A nanobody against an HPr family phosphocarrier protein

The surface covered by the nanobody was a largely helical patch, bordered by loops, on an HPr family phosphocarrier protein from Lentisphaerota. All structures and outcomes here came from computation, and none was measured.

Target sequence: MVAKKVVIKNRAGIHCRPSSAIMAEVDKFPDVSFELRAESGTASMHSILELLALGLQQGDEATLQATGKNEAEAIEIIAAAFEREYDFPPQN

Starting nanobody: EVQLVESGGGLVRAGGSLRLSCAASLRSPSLRISAMGWFRQDPGKEREFVAAIVWSNGVTSYPDSVKGRFTISKDNARNAVYLQMNNLKPEDTAVYYCAVDVLRRGYPRAEDYWGQGTQVTVSS

The predicted pose of the binder on its target:
């Protein structure tokens, strides 16, 4: 098991579109389980509604945990997905 | 394997209230609910998250656009969620979709199921 802190960079937080994109990356690692721990709670990265229920906003910190085969490589890829911008441009 | 039955939509004046209901039928003993929630969509726009509730611990989340006006709740015995929508505004007009994430025993990835949608129209 490895863990990595992430800081949410997306201006609108982790809403539907970022959540779907992140989970598509998670699907590439079927032998790795991911969990995200935040102030508001813990979510399995394998449920979009659990992830959305955390209510992550820009600037929020969370701890990503990965357990499984090639967990060290997988966690870096998923952490990068969490810190990516998805809402360009930021207004309207 | 999973069926969702939505109800409660309709036409209401601004400032009014509506309560949406959604019940999930799980057709296999290997399935369990992970979370349920509500989304909404206007024609020509992206689907918007409205509310979610985690089944195991009752944690809820809402976007700022509805926080304080909408409340999601659940009934574990009925596998149902409810969305209480108060102080409705014309911009709340949309098709509202119920969603459920289910887990199958032995499988780590949740499967998403969606309802057919129910229209909510808020007039001034």
């Amino acid at each position: 098991m490895v863990a990595k802190k992430v800081v949410i960079k997306n201006r609108a937080g982790i809403h539907c579109r970022p959540s779907s994109a992140i989970m598509a990356e998670v699907d590439k690692f079927p032998d790795v389980s991911f969990e995200l721990r935040a102030e508001s709670g813990t979510a399995s990265m394998h449920s979009i509604l659990e992830l959305l229920a955390l209510g992550l906003q820009q600037g929020d910190e969370a701890t990503l945990q990965a357990t499984g085969k090639n967990e060290a490589e997988a966690i870096e890829i998923i952490a990068a997905a969490f810190e990516r911008e998805y809402d360009f441009p930021p207004q309207n | 394997e999973v069926q969702l039955v939505e109800s409660g939509g309709g036409l209401v004046r601004a400032g009014g209230s509506l309560r949406l209901s959604c019940a999930a039928s799980l057709r296999s003993p290997s399935l369990r609910i992970s979370a349920m929630g509500w989304f909404r969509q206007d024609p020509g726009k992206e689907r918007e998250f409205v509310a979610a509730i985690v089944w195991s611990n009752g944690v809820t989340s809402y976007p700022d656009s509805v926080k304080g006006r909408f409340t999601i709740s659940k009934d574990n015995a009925r596998n149902a969620v409810y969305l209480q929508m108060n102080n409705l505004k014309p911009e709340d007009t949309a098709v509202y979709y119920c969603a459920v994430d289910v887990l199958r025993r032995g499988y780590p990835r949740a499967e998403d199921y969606w309802g057919q949608g129910t229209q909510v129209t808020v007039s001034s």

Numbering runs sequentially along each chain, without an antibody scheme. In the starting model, binder A35 and F39 lay against target L49, and binder D101 hydrogen-bonded to target S47 and the backbone of I48 and L49. Each trial substituted binder residues in the baseline, the best design up to that point.

Trial 1 made G37Q in CDR1, where the glycine grazed target L49. The substitution was expected to hurt. No reliable binding arrangement emerged, perhaps because there was little room for glutamine beside the leucine. The baseline stood.

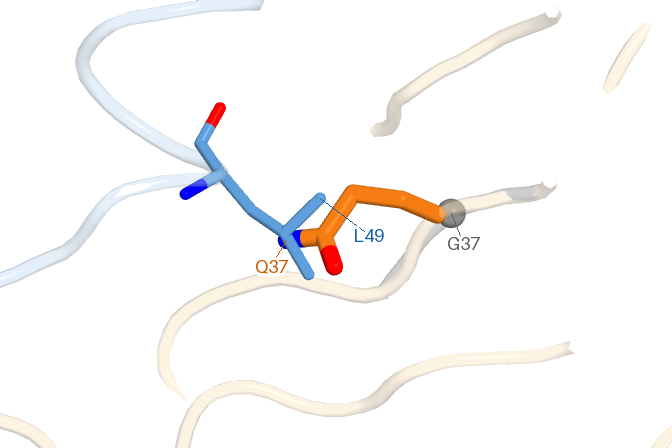
G37Q near target L49, overlaid on the earlier pose, with the old side chain gray, the new one orange and the target blue. The close-ups each come from a single predicted structure, whose polar contacts are dashed; the text goes by what most predictions agree on, which may be fewer bonds.

Trial 2 tested Y107S at a CDR3 position with no lasting target contact. By the score, the variant was about level with the baseline, and it was not adopted. Serine also stayed clear of the target, suggesting that the ring had contributed little.

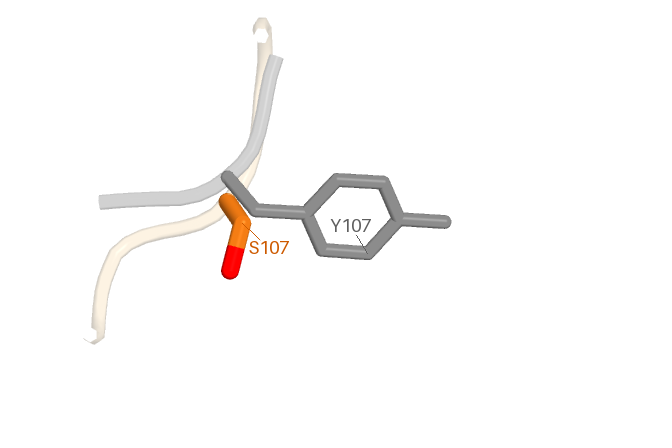
Y107S, with no target residue close enough to draw.

Trial 3 combined S34A, Y107S and D112H. Binder S34 had hydrogen-bonded to target S47 and E50, D112 had brushed target I48, and Y107 had no steady partner. The set was predicted to stabilize the complex and became the baseline. A34 rested against target E50, H112 met target L49, and S107 remained free. Binder D101 fitted closer to target S47, while binder F39 and V54 lost their packing against target C16 and E50, respectively. Replacing a carboxylate near hydrophobic residues may have been useful, but neither S34A nor D112H was tested alone.

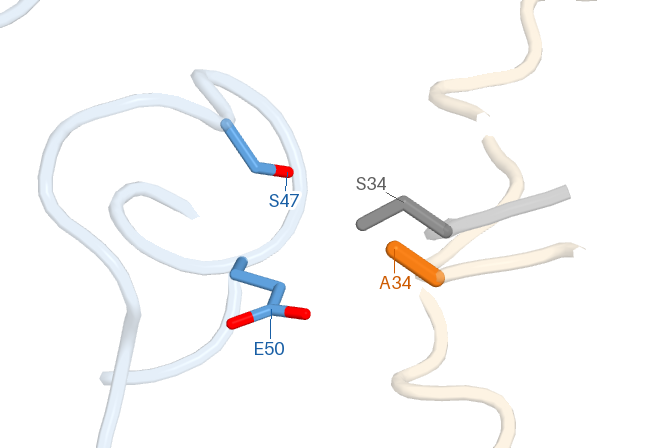
S34A with target S47 and E50.

Trial 4 introduced S61R, V100L and D101R. Binder S61 had hydrogen-bonded to the backbone of target L52 and touched A53, V100 had skimmed target L49, and D101 had held target S47 through L49. The combination was expected to hurt badly and was dropped. The model could not place the binder with confidence. Aspartate suits the exposed backbone NH groups at the start of a helix, and arginine could not have accepted their hydrogen bonds, though the other substitutions may also have mattered.

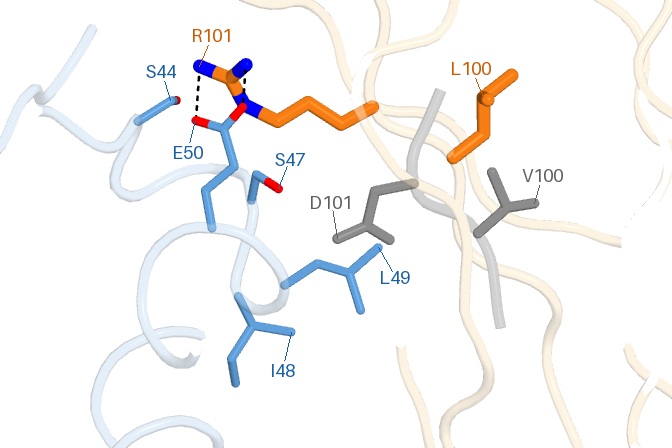
D101R and V100L with target S44 and S47 through E50.

Trial 5 brought together G37I, R109V and A110G. Binder G37 had been just within reach of target L49, R109 had leaned on target H46, and A110 had touched target S47 and shared a backbone hydrogen bond with H46. This variant was far inferior by the score and was discarded. Its placement was uncertain; crowding at 37 or a more flexible CDR3 could have been responsible.

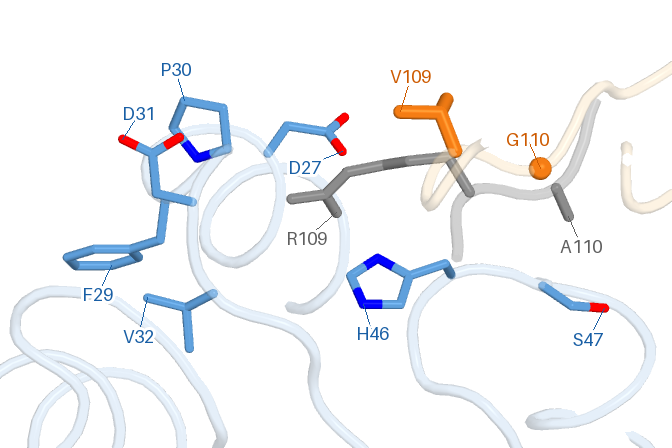
R109V and A110G overlaid on the earlier pose, with target residues including D27, H46 and S47.

Trial 6 changed only V54N in CDR2, where valine had lightly touched target E50 and A53. The substitution was expected to help and entered the baseline. Asparagine kept those faint contacts and added another with target T42, while binder F39 lost its packing against target L52. An amide plausibly suited this partly polar edge, although such light contacts did not fully explain the gain.

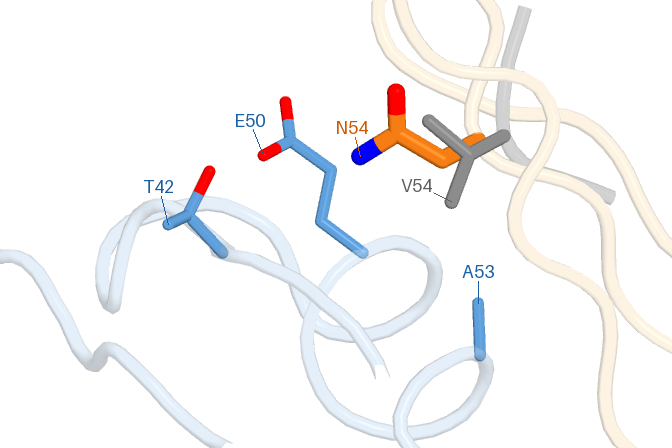
V54N with target T42, E50 and A53.

Trial 7 applied A35D, I53F and T60Y. Binder A35 had nestled against target L49 and E50, while I53 and T60 had only grazed target A53. Together they were predicted to destabilize the complex severely, so the baseline remained. No dependable pose was found. Aspartate between a leucine and a glutamate would risk both burial and repulsion, and the two aromatic rings may have added strain.

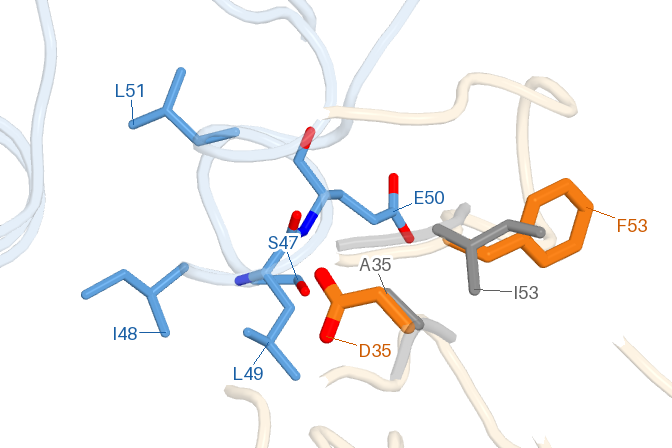
A35D and I53F overlaid on the earlier pose, with target S47 through L51.

Trial 8 took S61R alone, replacing the serine that hydrogen-bonded to the backbone of target L52 and touched A53. The result was much inferior by the score and was set aside. Arginine lay against target L52, A53 and G55, but the hydrogen bond was gone. A short hydroxyl apparently fitted better than a long, charged chain, and this substitution might have sufficed to explain trial 4.

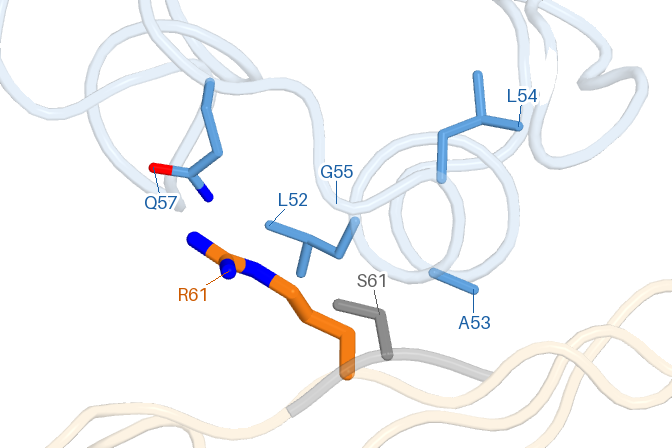
S61R with target L52 through G55 and Q57.

Trial 9 joined A35V, G37K and V100F. All three original residues had bordered target L49, with A35 making the firmest contact and also touching target E50. A large destabilization of the complex was predicted, and none was retained. The binder had no convincing placement, possibly because three larger side chains crowded the space that received the leucine.

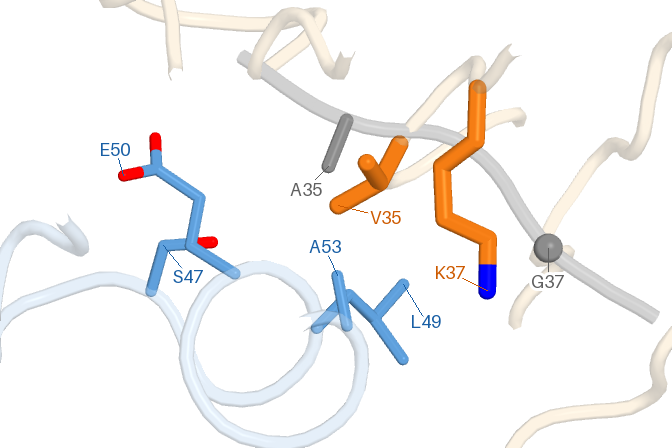
A35V and G37K with target S47, L49, E50 and A53.

Trial 10 comprised A34H, G37F and N54Y. Binder A34 had rested on target E50, G37 had brushed target L49, and N54 had skimmed target T42, E50 and A53. These substitutions were expected to hurt and were not kept. The binder shifted, with F37 against target L49 and E50, and H34 and Y54 only grazing E50. Binder F39 regained target L52 and binder E46 hydrogen-bonded to target H15, but binder A35 and F49 lost their packing. The added rings seemed to displace the original fit.

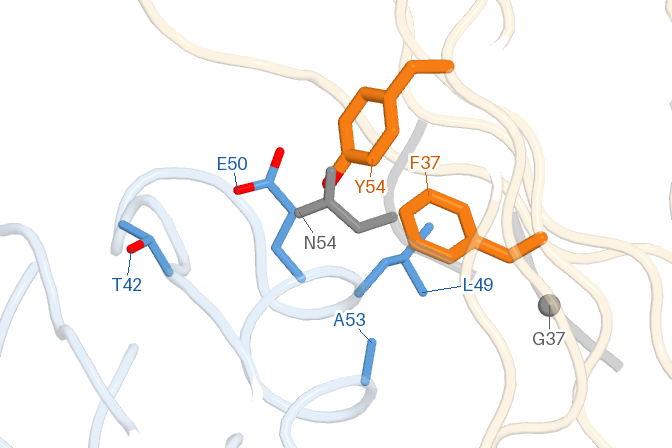
G37F and N54Y with target T42, L49, E50 and A53.

Trial 11 made A52F, N54H and D101I. Binder A52 had sat against target A53, N54 had made light contacts nearby, and D101 had hydrogen-bonded to target S47 through L49. By the score, the variant was far inferior, leaving the baseline unchanged. No trustworthy pose resulted. Isoleucine could not supply the aspartate's hydrogen bonds, and phenylalanine may have been too large.

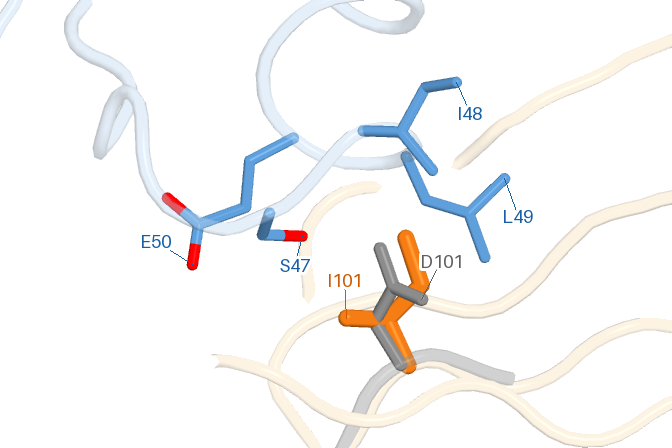
D101I overlaid on the earlier pose, with target S47 through E50.

Trial 12 tested A35E, V59S and V100A. Binder A35 had contacted target L49 and E50, V59 had lain against target S40, and V100 had grazed L49. The set was expected to do serious harm and was dropped. The docking arrangement was unresolved. As in trial 7, an acid at 35 beside target E50 was a plausible cause, though it was not isolated.

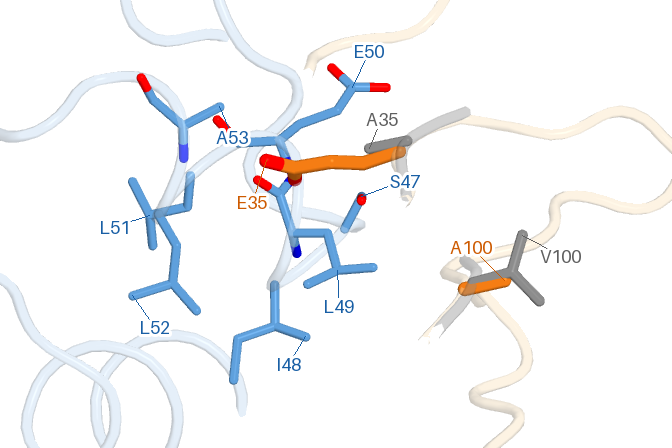
A35E and V100A overlaid on the earlier pose, with target S47 through A53.

Trial 13 combined A52V, A99Y and V100I. Binder A52 had met target A53, while A99 and V100 had been at the fringe of target L49. The prediction was a strongly destabilized complex, and the baseline held. The model settled on no clear pose, perhaps again because of added bulk against the target helix.

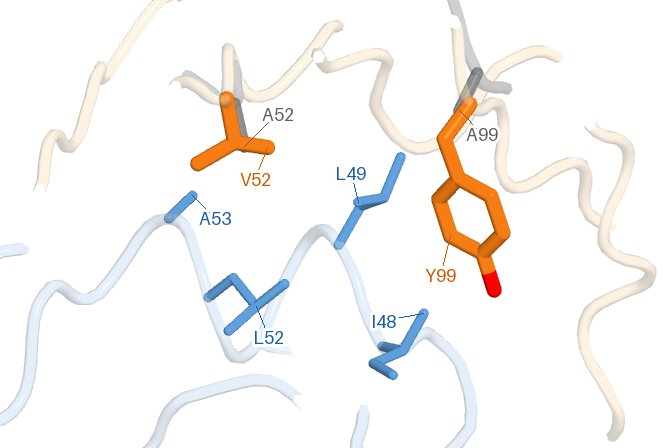
A52V and A99Y with target I48, L49, L52 and A53.

Trial 14 introduced A34Y, A52K and S61I. Binder A34 had touched target E50, A52 and S61 had touched target A53, and S61 had also hydrogen-bonded to the backbone of target L52. The variant was inferior by the score and was not adopted. Y34 lay against target H46, S47 and E50, hydrogen-bonding to E50, and K52 reached target L49 and A53. I61 lost steady contact, however, and binder A35 and F49 lost their packing. Binder F39 met target L52, while binder E46 touched target H15 and came near the like-charged target D87. The losses and that repulsion probably outweighed the new contacts.

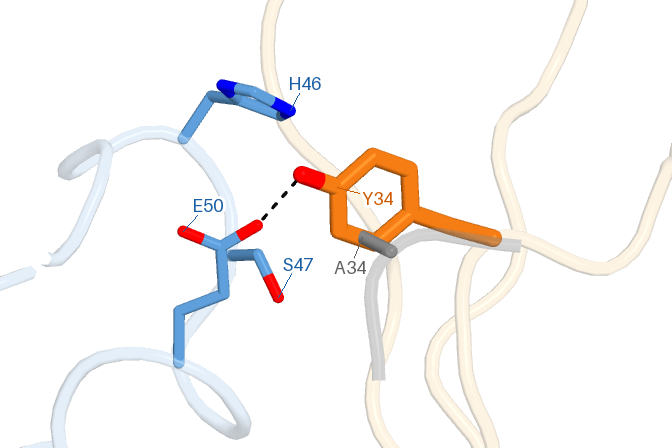
A34Y with target H46, S47 and E50.

Trial 15 used A52I, S61L and D101W. Binder A52 had rested on target A53, while S61 and D101 had both hydrogen-bonded to the target backbone. The combination was expected to hurt greatly and was discarded. No credible pose remained, consistent with exchanging two short polar anchors for bulky hydrophobic groups.

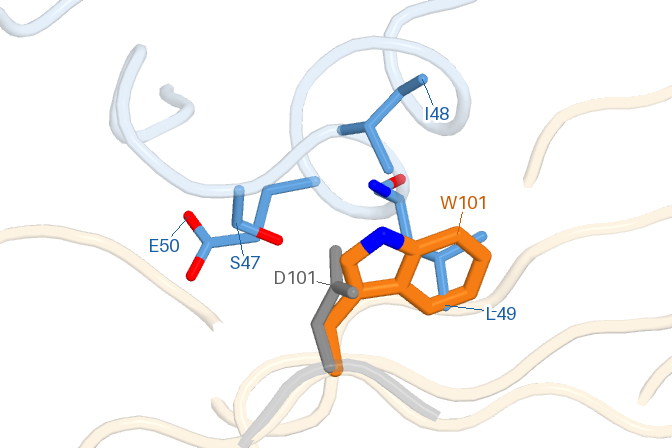
D101W overlaid on the earlier pose, with target S47 through E50.

Trial 16 made V59S, L103P and E111K. Binder V59 had lain against target S40, and the other two had no persistent target contact. The set was predicted to stabilize the complex and became the baseline. S59 hydrogen-bonded to the backbone of target S40. P103 and K111 stayed off the target, but binder P108 gained contact with target H46, and binder R109 with target M23. The new bond or a subtly reshaped CDR3 could have accounted for the gain. V59S had also been part of trial 12, so its own contribution remained uncertain.

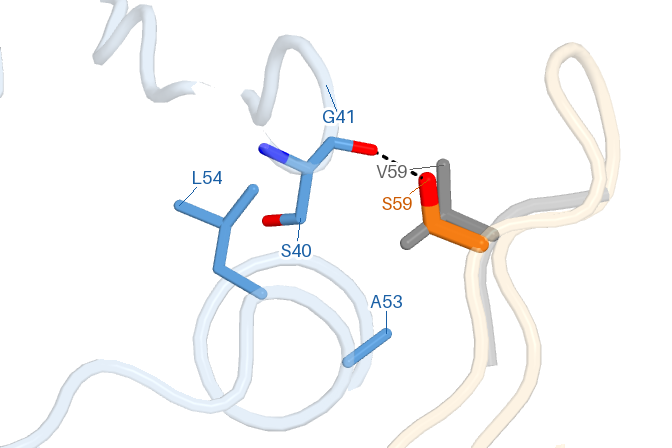
V59S with target S40, G41, A53 and L54.

The best design was that of trial 16, carrying S34A, V54N, V59S, L103P, Y107S, E111K and D112H. It was far superior to the start by the score, with a confidently predicted interface.

Final nanobody: EVQLVESGGGLVRAGGSLRLSCAASLRSPSLRIAAMGWFRQDPGKEREFVAAINWSNGSTSYPDSVKGRFTISKDNARNAVYLQMNNLKPEDTAVYYCAVDVPRRGSPRAKHYWGQGTQVTVSS

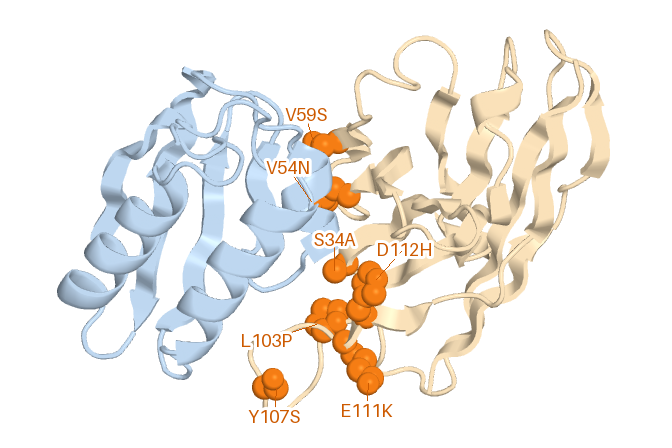
The final complex, with the target pale blue, the binder pale orange and side chains that differ from the start as orange spheres.

The predictions favored a close, mostly nonpolar fit around target L49, L52 and A53. Binder A35, F39 and H112 surrounded L49, binder F49 covered target C16 and L52, and binder A52 met A53. Small residues at binder 35, 37 and 52 appeared preferable, although only G37Q was tested alone.

Around that core, the models favored short polar side chains facing the target backbone: binder D101 at target I48 and L49, S61 at target L52, S59 at target S40, and N54 and N57 at target T42. In CDR3, binder A110 supplied a backbone hydrogen bond to target H46, and R109 a salt bridge to target D27. The predictions argued against added bulk around target L49 and A53, an acid at binder 35, and replacing S61 or D101 with large side chains, with the evidence for D101 resting on combined substitutions.